Interviewer: A phenylalanine sits on a loop of our target, a 4Fe-4S dicluster domain-containing protein from Geobacter, close to a stretch rich in arginine. The binder is a nanobody, numbered sequentially rather than by an antibody scheme.

Target: MPKGVLTLPNEGERTAIGRARLIRDRCLVREGCSICIERCPEGALTLIFGRTIRVSKRRCTGCGGCRHACPAKPKAMSIEPLNGRP

Starting nanobody: QVQLVESGGGLVQAGGSLRLACIASGRTDSIIATAWFRQAPGKEREFVAAIDHEEGITYYGESVKGRFTISRDNAKNTVYLQMNRLKPEDTAVYFCAAQVRLYGSGGGYYNYEFWGQGTQVTVSS

The predicted pose of the binder on its target:
Amino acid sequence: MPKGVLTLPNEGERTAIGRARLIRDRCLVREGCSICIERCPEGALTLIFGRTIRVSKRRCTGCGGCRHACPAKPKAMSIEPLNGRP
Amino acid sequence: QVQLVESGGGLVQAGGSLRLACIASGRTDSIIATAWFRQAPGKEREFVAAIDHEEGITYYGESVKGRFTISRDNAKNTVYLQMNRLKPEDTAVYFCAAQVRLYGSGGGYYNYEFWGQGTQVTVSS
């Protein structure tokens, strides 16, 4: 048996402070925007066939970089706090 | 290295229904989303519907919303397009496409698209 090893969260057990959510009708993705995807350090954002951006609940930590980088006015990315709901 | 085969196309009367299937093989566990597109002669390819593989969220083009339903059967590596209340304007070659994301060792990632050969749907009046 291995000796005491620090246990890290498994997939889907990561510590997160919030969750990103796309406000689809504000998003400029259909005009070619992908800036939020480039800024996500966790790889949580995926362009779906040029139509929308999917936020991975598993990968997103809620850091807010995507919202900060979003050029839409009003911003198309929202960071919602985690209050017991995934 | 994903291969896609469409099936279920054919001739149908207006008002009728067809179900298309997109059967995936190869590295299917790397697929993050599947979509249907269609192209009528002389027109640009048009987005029809997509389903993301992580949460199963669906997206539809405006011309088909309410009539078409996309769904996924994980056990069969198959994505379906149920097409109801078909109109002559739905006549087109229908293509399925898969998005694959692979993460590189340097912290980046790559997106790939794989396409089927298409299946003809013809709706007669």

How do they meet?

Designer: All the structures and outcomes here are computed predictions, untested at the bench. That phenylalanine, the target's F49, is surrounded by the binder's A35, F37, A97, Q99 and E113. In CDR2, the binder's D52 and E55 form salt bridges with the target's R54, while framework residue F47 rests against the target's R51.

Interviewer: The first trial edits the binder with T34S+Y59L. What happens?

Designer: It is a far better predicted binder and becomes the running best. In CDR1, position 34 only grazes the target's F49 either way. In CDR2, tyrosine met the target's T52, whereas leucine contacts R51 too, perhaps fitting against the arginine's hydrocarbon stem. The pose shifts: binder E55 trades its salt bridge for a hydrogen bond to the target's K57 backbone, and binder T58's backbone bonds to the target's R24. Leucine looks the likelier cause, though it isn't isolated.

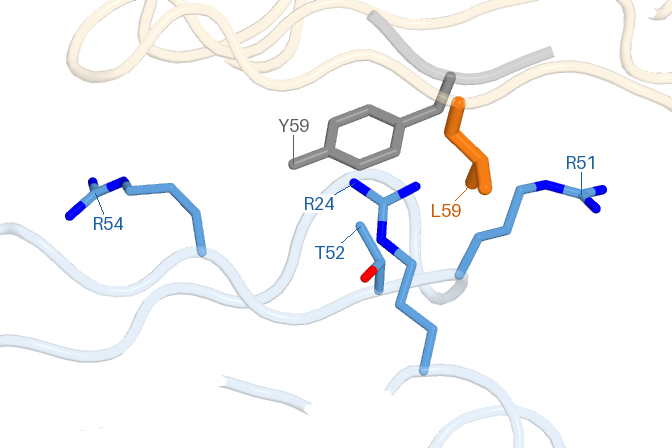
Y59L beside the target's R24, R51, T52 and R54, with the old side chain gray, the new one orange and target residues blue. These views use one predicted model apiece and draw its polar contacts as dashes; some don't hold up in repeat predictions, and the text doesn't count them.

Interviewer: With those carried forward, what about E55H+A97I?

Designer: The pair is predicted to impair binding severely, leaving no reliable placement. E55 lay along the target's R54, S56 and K57, and histidine removes its negative charge. In CDR3, isoleucine may crowd the target's F49, which A97 touched. Either edit could be responsible.

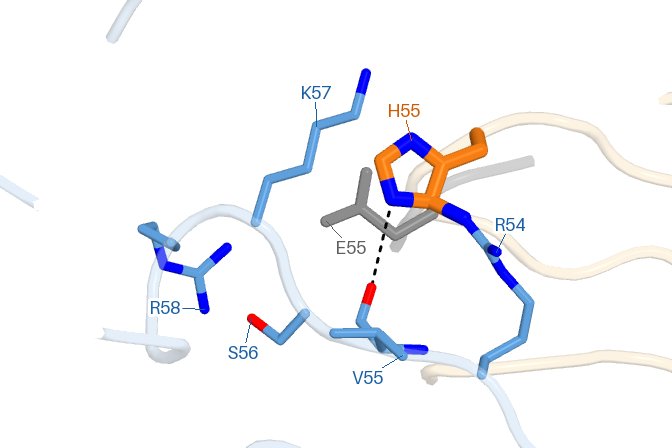
E55H with the target's R54 through R58.

Interviewer: How does L59N+Q99V fare?

Designer: It is a much poorer predicted binder, with no trustworthy pose. In CDR3, Q99 hydrogen-bonded to the target's backbone at L47 and F49, which a valine side chain cannot do. Asparagine also makes the contact with the target's R51 and T52 polar.

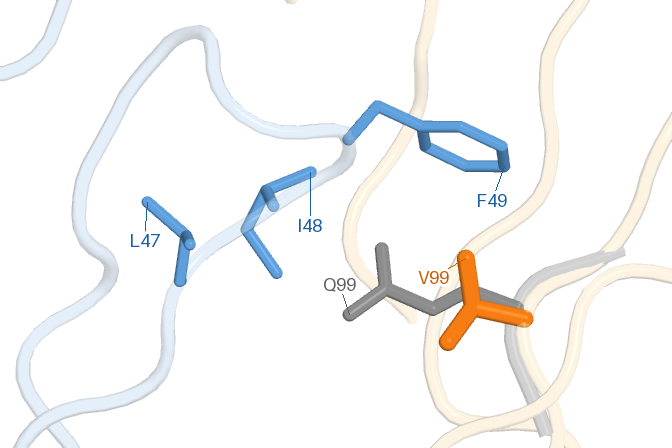
Q99V, laid onto the earlier pose, with the target's L47, I48 and F49.

Interviewer: And A35L+L59R?

Designer: These are predicted to be very harmful, and the complex becomes uncertain. Leucine adds bulk in CDR1 where alanine met the target's F49. Arginine at 59 would put positive charge beside the target's R51, so crowding and repulsion are both plausible.

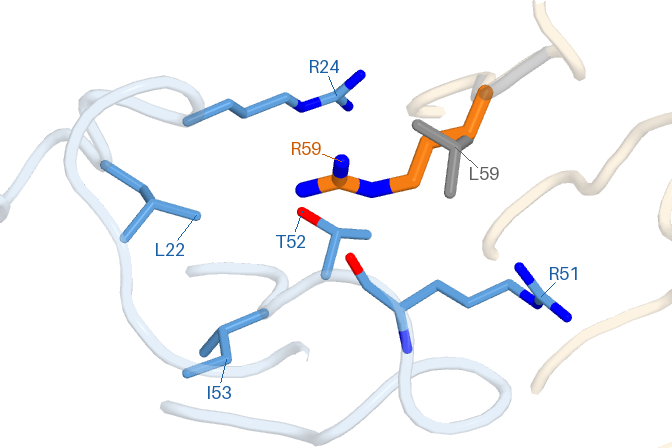
L59R, laid onto the earlier pose, near the target's R24, R51 and T52.

Interviewer: What does S34D+E113Y do?

Designer: It is predicted to be harmless but no advance, so the running best stands. Aspartate skims the target's F49 as serine did, and tyrosine in CDR3 contacts that ring as glutamate did. Binder L59 also reaches the target's R24. Both edited positions seem permissive.

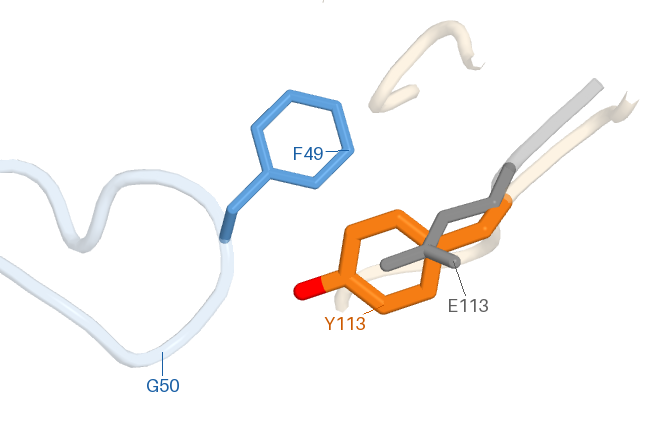
E113Y next to the target's F49 and G50.

Interviewer: Next is A35V+T58A.

Designer: Predicted binding is greatly impaired. Valine still meets the target's F49, but the pose moves and binder A33 loses that ring. In CDR2, position 58 loses its bond to the target's R24, and binder E54 and E55 come away from the target's R54. Alanine could make the same backbone bond, so that loss is probably indirect, perhaps from extra bulk at 35.

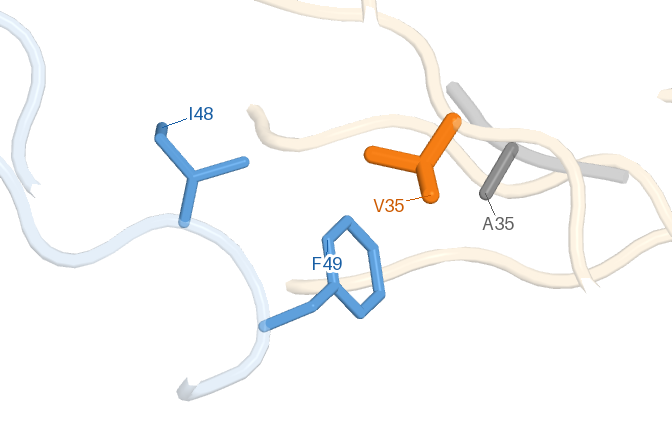
A35V with the target's I48 and F49.

Interviewer: What comes of E55Y+A98Q?

Designer: A far poorer predicted binder. Tyrosine keeps the bond to the target's K57 backbone but loses S56, while CDR3 position 98 stays at the fringe of the target's F49. In the shifted pose, the binder's E54, I57 and T58 lose links to the target's S56, R54 and R24, respectively. A large neutral ring may suit this basic stretch less than glutamate.

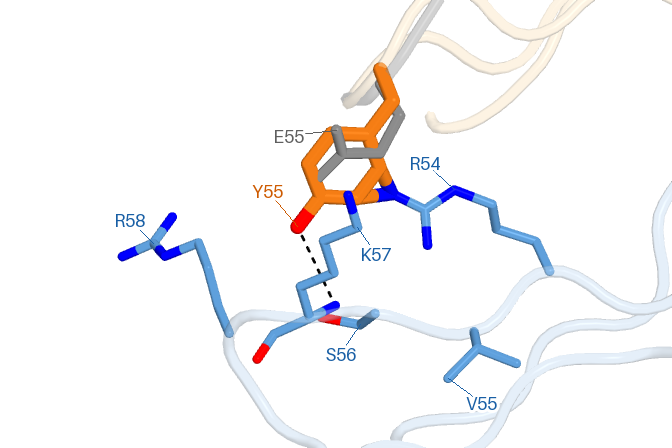
E55Y with the target's R54 through R58, the old binder laid onto the new pose.

Interviewer: How about D52N+R101Y?

Designer: That is predicted to be strongly harmful. D52 contacted the target's I48 and formed a salt bridge with R54; asparagine, similar in size but neutral, hardly reaches R54. Tyrosine in CDR3 makes fuller contact with the target's T46 than arginine did, yet the pose shifts and binder E54 loses the target's R54 and S56. I suspect the missing charge.

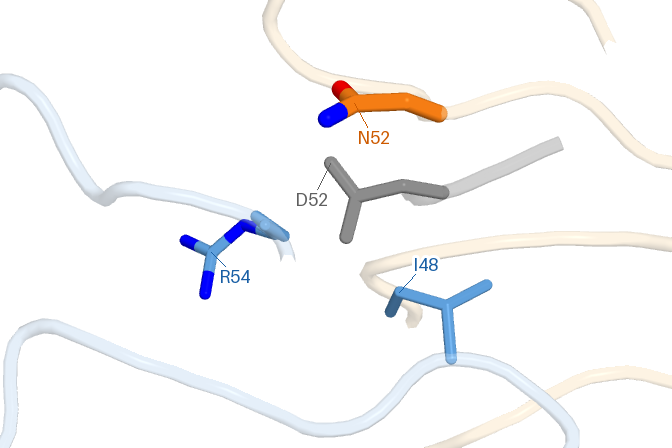
D52N beside the target's I48 and R54.

Interviewer: And I57R+L59Y?

Designer: Together they are predicted to impair binding sharply. Binder I57, in CDR2, lay against the target's R54; arginine instead sits near the target's K57, where like charges should repel. Restoring tyrosine at 59 keeps the target's T52 but loses R51, and the bond to R24 disappears as the pose moves. Both edits may contribute.

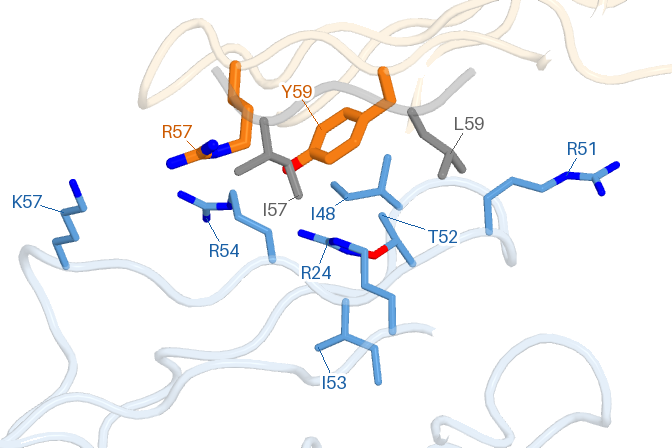
L59Y and I57R with the target's R51, T52, R54 and K57.

Interviewer: What about L59F+R101N?

Designer: This too is a much poorer predicted binder. Phenylalanine contacts the target's T52 and R54 but gives up R51, and asparagine drops a faint contact with the target's T46. Binder E54 and E55 find new polar partners but no longer lie against the target's R54. Both aromatics at 59 miss R51, suggesting that leucine's shape matters.

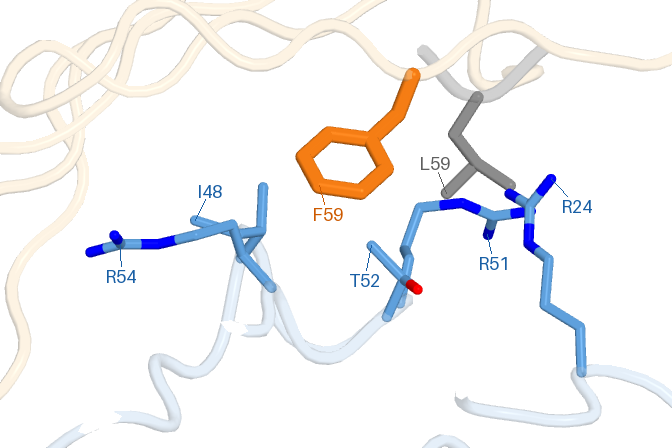
L59F among the target's R24, R51, T52 and R54.

Interviewer: Then A98V+E113A?

Designer: Predicted binding is essentially unchanged, and neither edit is kept. Valine brushes the target's F49 just as alanine did. Position 113 loses its contact with the ring at no evident cost, so that contact seems dispensable.

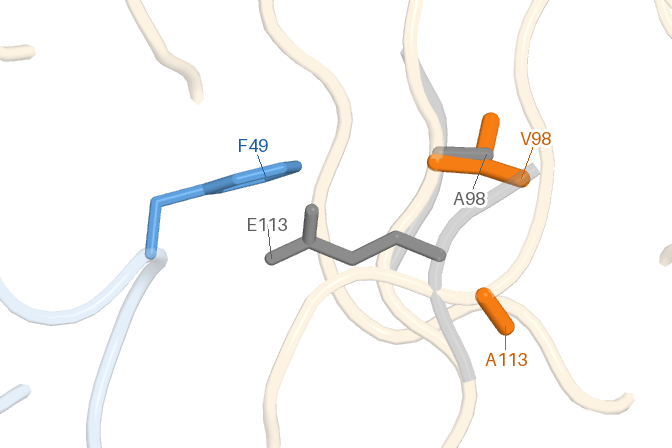
E113A and A98V around the target's F49.

Interviewer: What follows from A33I+S34I?

Designer: They are predicted to be very harmful, and no dependable pose emerges. In CDR1, A33 sat against the target's I48 and F49, where isoleucine may not fit. Position 34 was peripheral and accepted aspartate, so I lean toward crowding at 33.

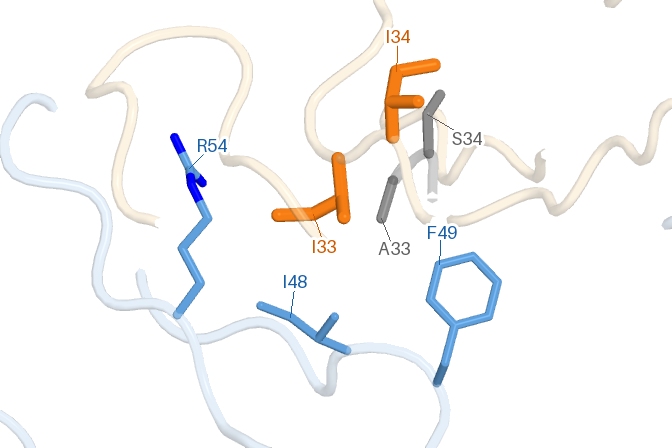
A33I and S34I with the target's I48, F49 and R54.

Interviewer: And Q99I+E113V?

Designer: The result is a far poorer predicted binder, without a convincing placement. Both old residues touched the target's F49, but 113 has already tolerated tyrosine and alanine. That points to Q99, since isoleucine's side chain cannot hydrogen-bond to the target's backbone.

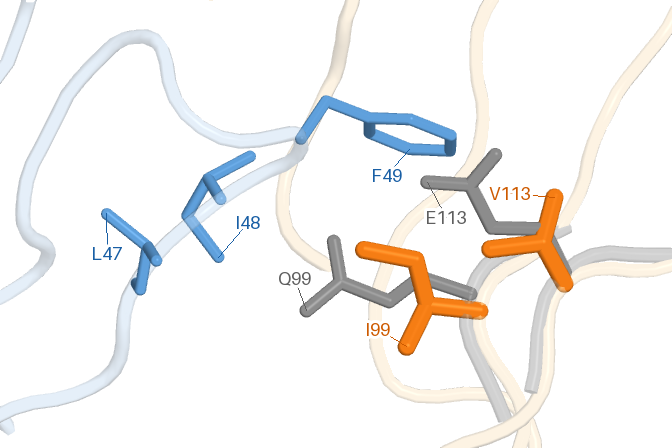
Q99I and E113V, laid onto the earlier pose, with the target's L47, I48 and F49.

Interviewer: What does N111D+Y112K do?

Designer: It is predicted to improve binding and becomes the running best. Neither CDR3 position had a stable contact with the target. Now aspartate just grazes the target's L47, and lysine still makes no lasting contact. The contacts don't explain the gain, and neither edit can take the credit alone.

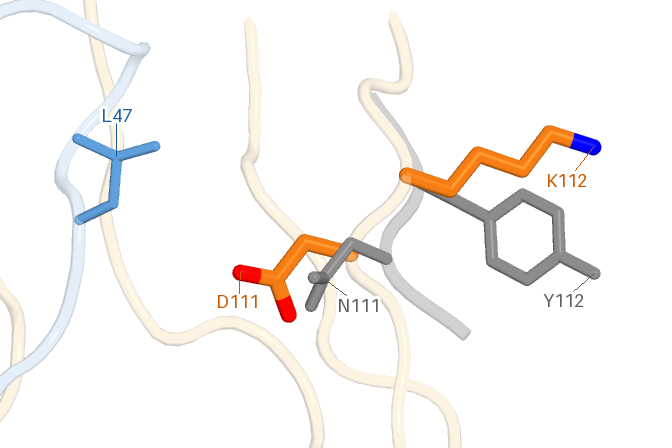
N111D and Y112K near the target's L47.

Interviewer: On that background, how does S34R+A98V fare?

Designer: It is predicted to be harmless, with no gain, so it isn't carried forward. Both positions touch the target's F49 only lightly, before and after. Since even arginine fits at 34, that side chain probably points away from the interface.

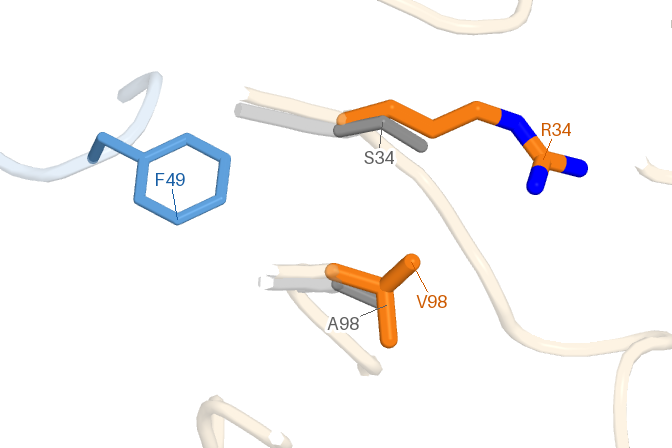
S34R and A98V with the target's F49.

Interviewer: What about E55Y+Q99E?

Designer: Predicted binding is heavily impaired, and the pose becomes uncertain. Tyrosine again removes an acid beside the target's R54 and K57. Glutamate at 99 has glutamine's shape but cannot donate hydrogen bonds, which may spoil the links to the target's L47 and F49 backbone. E55Y appeared in a poor variant before, so Q99E needn't be the whole cause.

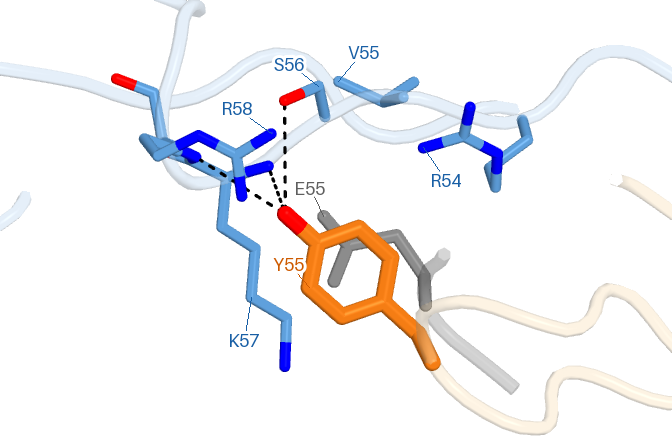
E55Y alongside the target's R54 through R58.

Interviewer: And D52I+I57L?

Designer: That makes a much poorer predicted binder. Isoleucine at 52 still contacts the target's I48 and R54 but cannot form the salt bridge. Leucine at 57 loses its hold on R54, as does binder E54. Together with D52N, this suggests that 52 needs charge as well as contact.

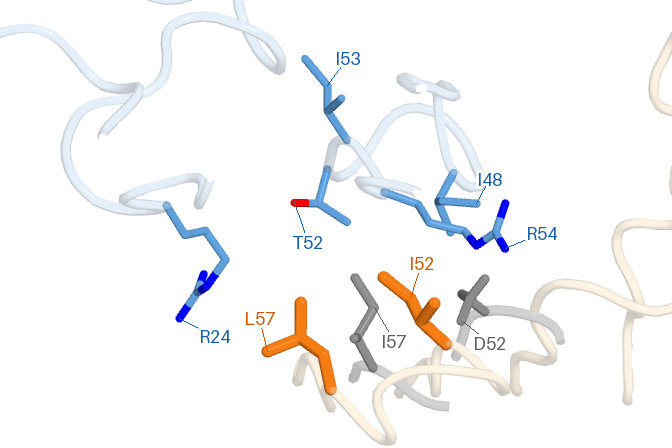
D52I and I57L with the target's I48, T52 and R54.

Interviewer: How does A35L+Y109E turn out?

Designer: It is predicted to be strongly harmful. Leucine still touches the target's F49 and binder W115 joins it, but binder A33 loses the ring and T58 loses the target's R24. Position 109, in CDR3, has no stable contact either way. Every enlargement at 35 has accompanied a large drop, so the ring probably needs the room alanine leaves.

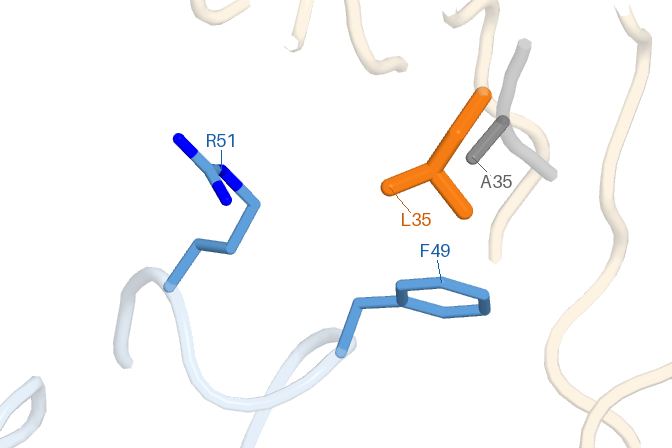
A35L beside the target's F49 and R51.

Interviewer: Which design is best overall?

Designer: The one carrying T34S+Y59L+N111D+Y112K, a far better predicted binder than the start, with a confidently modelled interface.

Final nanobody: QVQLVESGGGLVQAGGSLRLACIASGRTDSIIASAWFRQAPGKEREFVAAIDHEEGITLYGESVKGRFTISRDNAKNTVYLQMNRLKPEDTAVYFCAAQVRLYGSGGGYYDKEFWGQGTQVTVSS

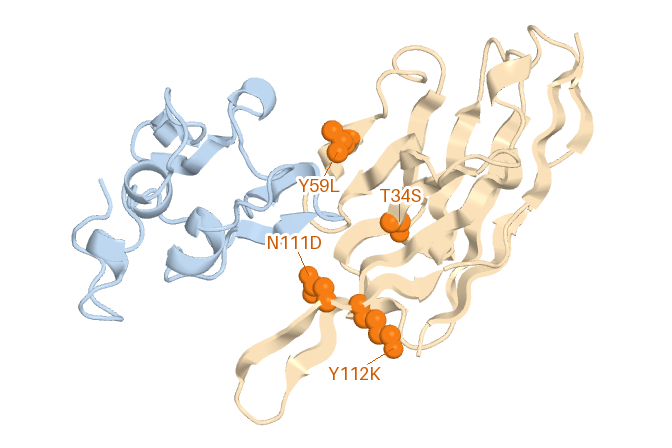
The whole final complex, target pale blue and binder pale orange, with side chains that differ from the start as orange spheres.

Interviewer: What does this target want from a binder?

Designer: Edits always came in pairs, so single-position lessons are inferences. Around the target's F49, the predictions favor small binder residues at 33, 35 and 97, the aromatic F37, and glutamine at 99 to hydrogen-bond with the loop's backbone.

Along the target's basic stretch, they favor an acidic CDR2. Binder D52 pairs with the target's R54, binder E54 with R54 and R58, and binder E55 bonds to the target's K57 backbone. Binder I57 lies against the target's R54, L59 against R24, R51 and T52, and F47 against R51, while binder T58's backbone holds the target's R24.

Binder positions 34, 98 and 113 look tolerant, and D111 with K112 is favored for unclear reasons. The predictions argue against crowding the target's F49, replacing binder Q99, neutralizing the CDR2 acids, or putting arginine at binder 57 or 59 or an aromatic ring at 59.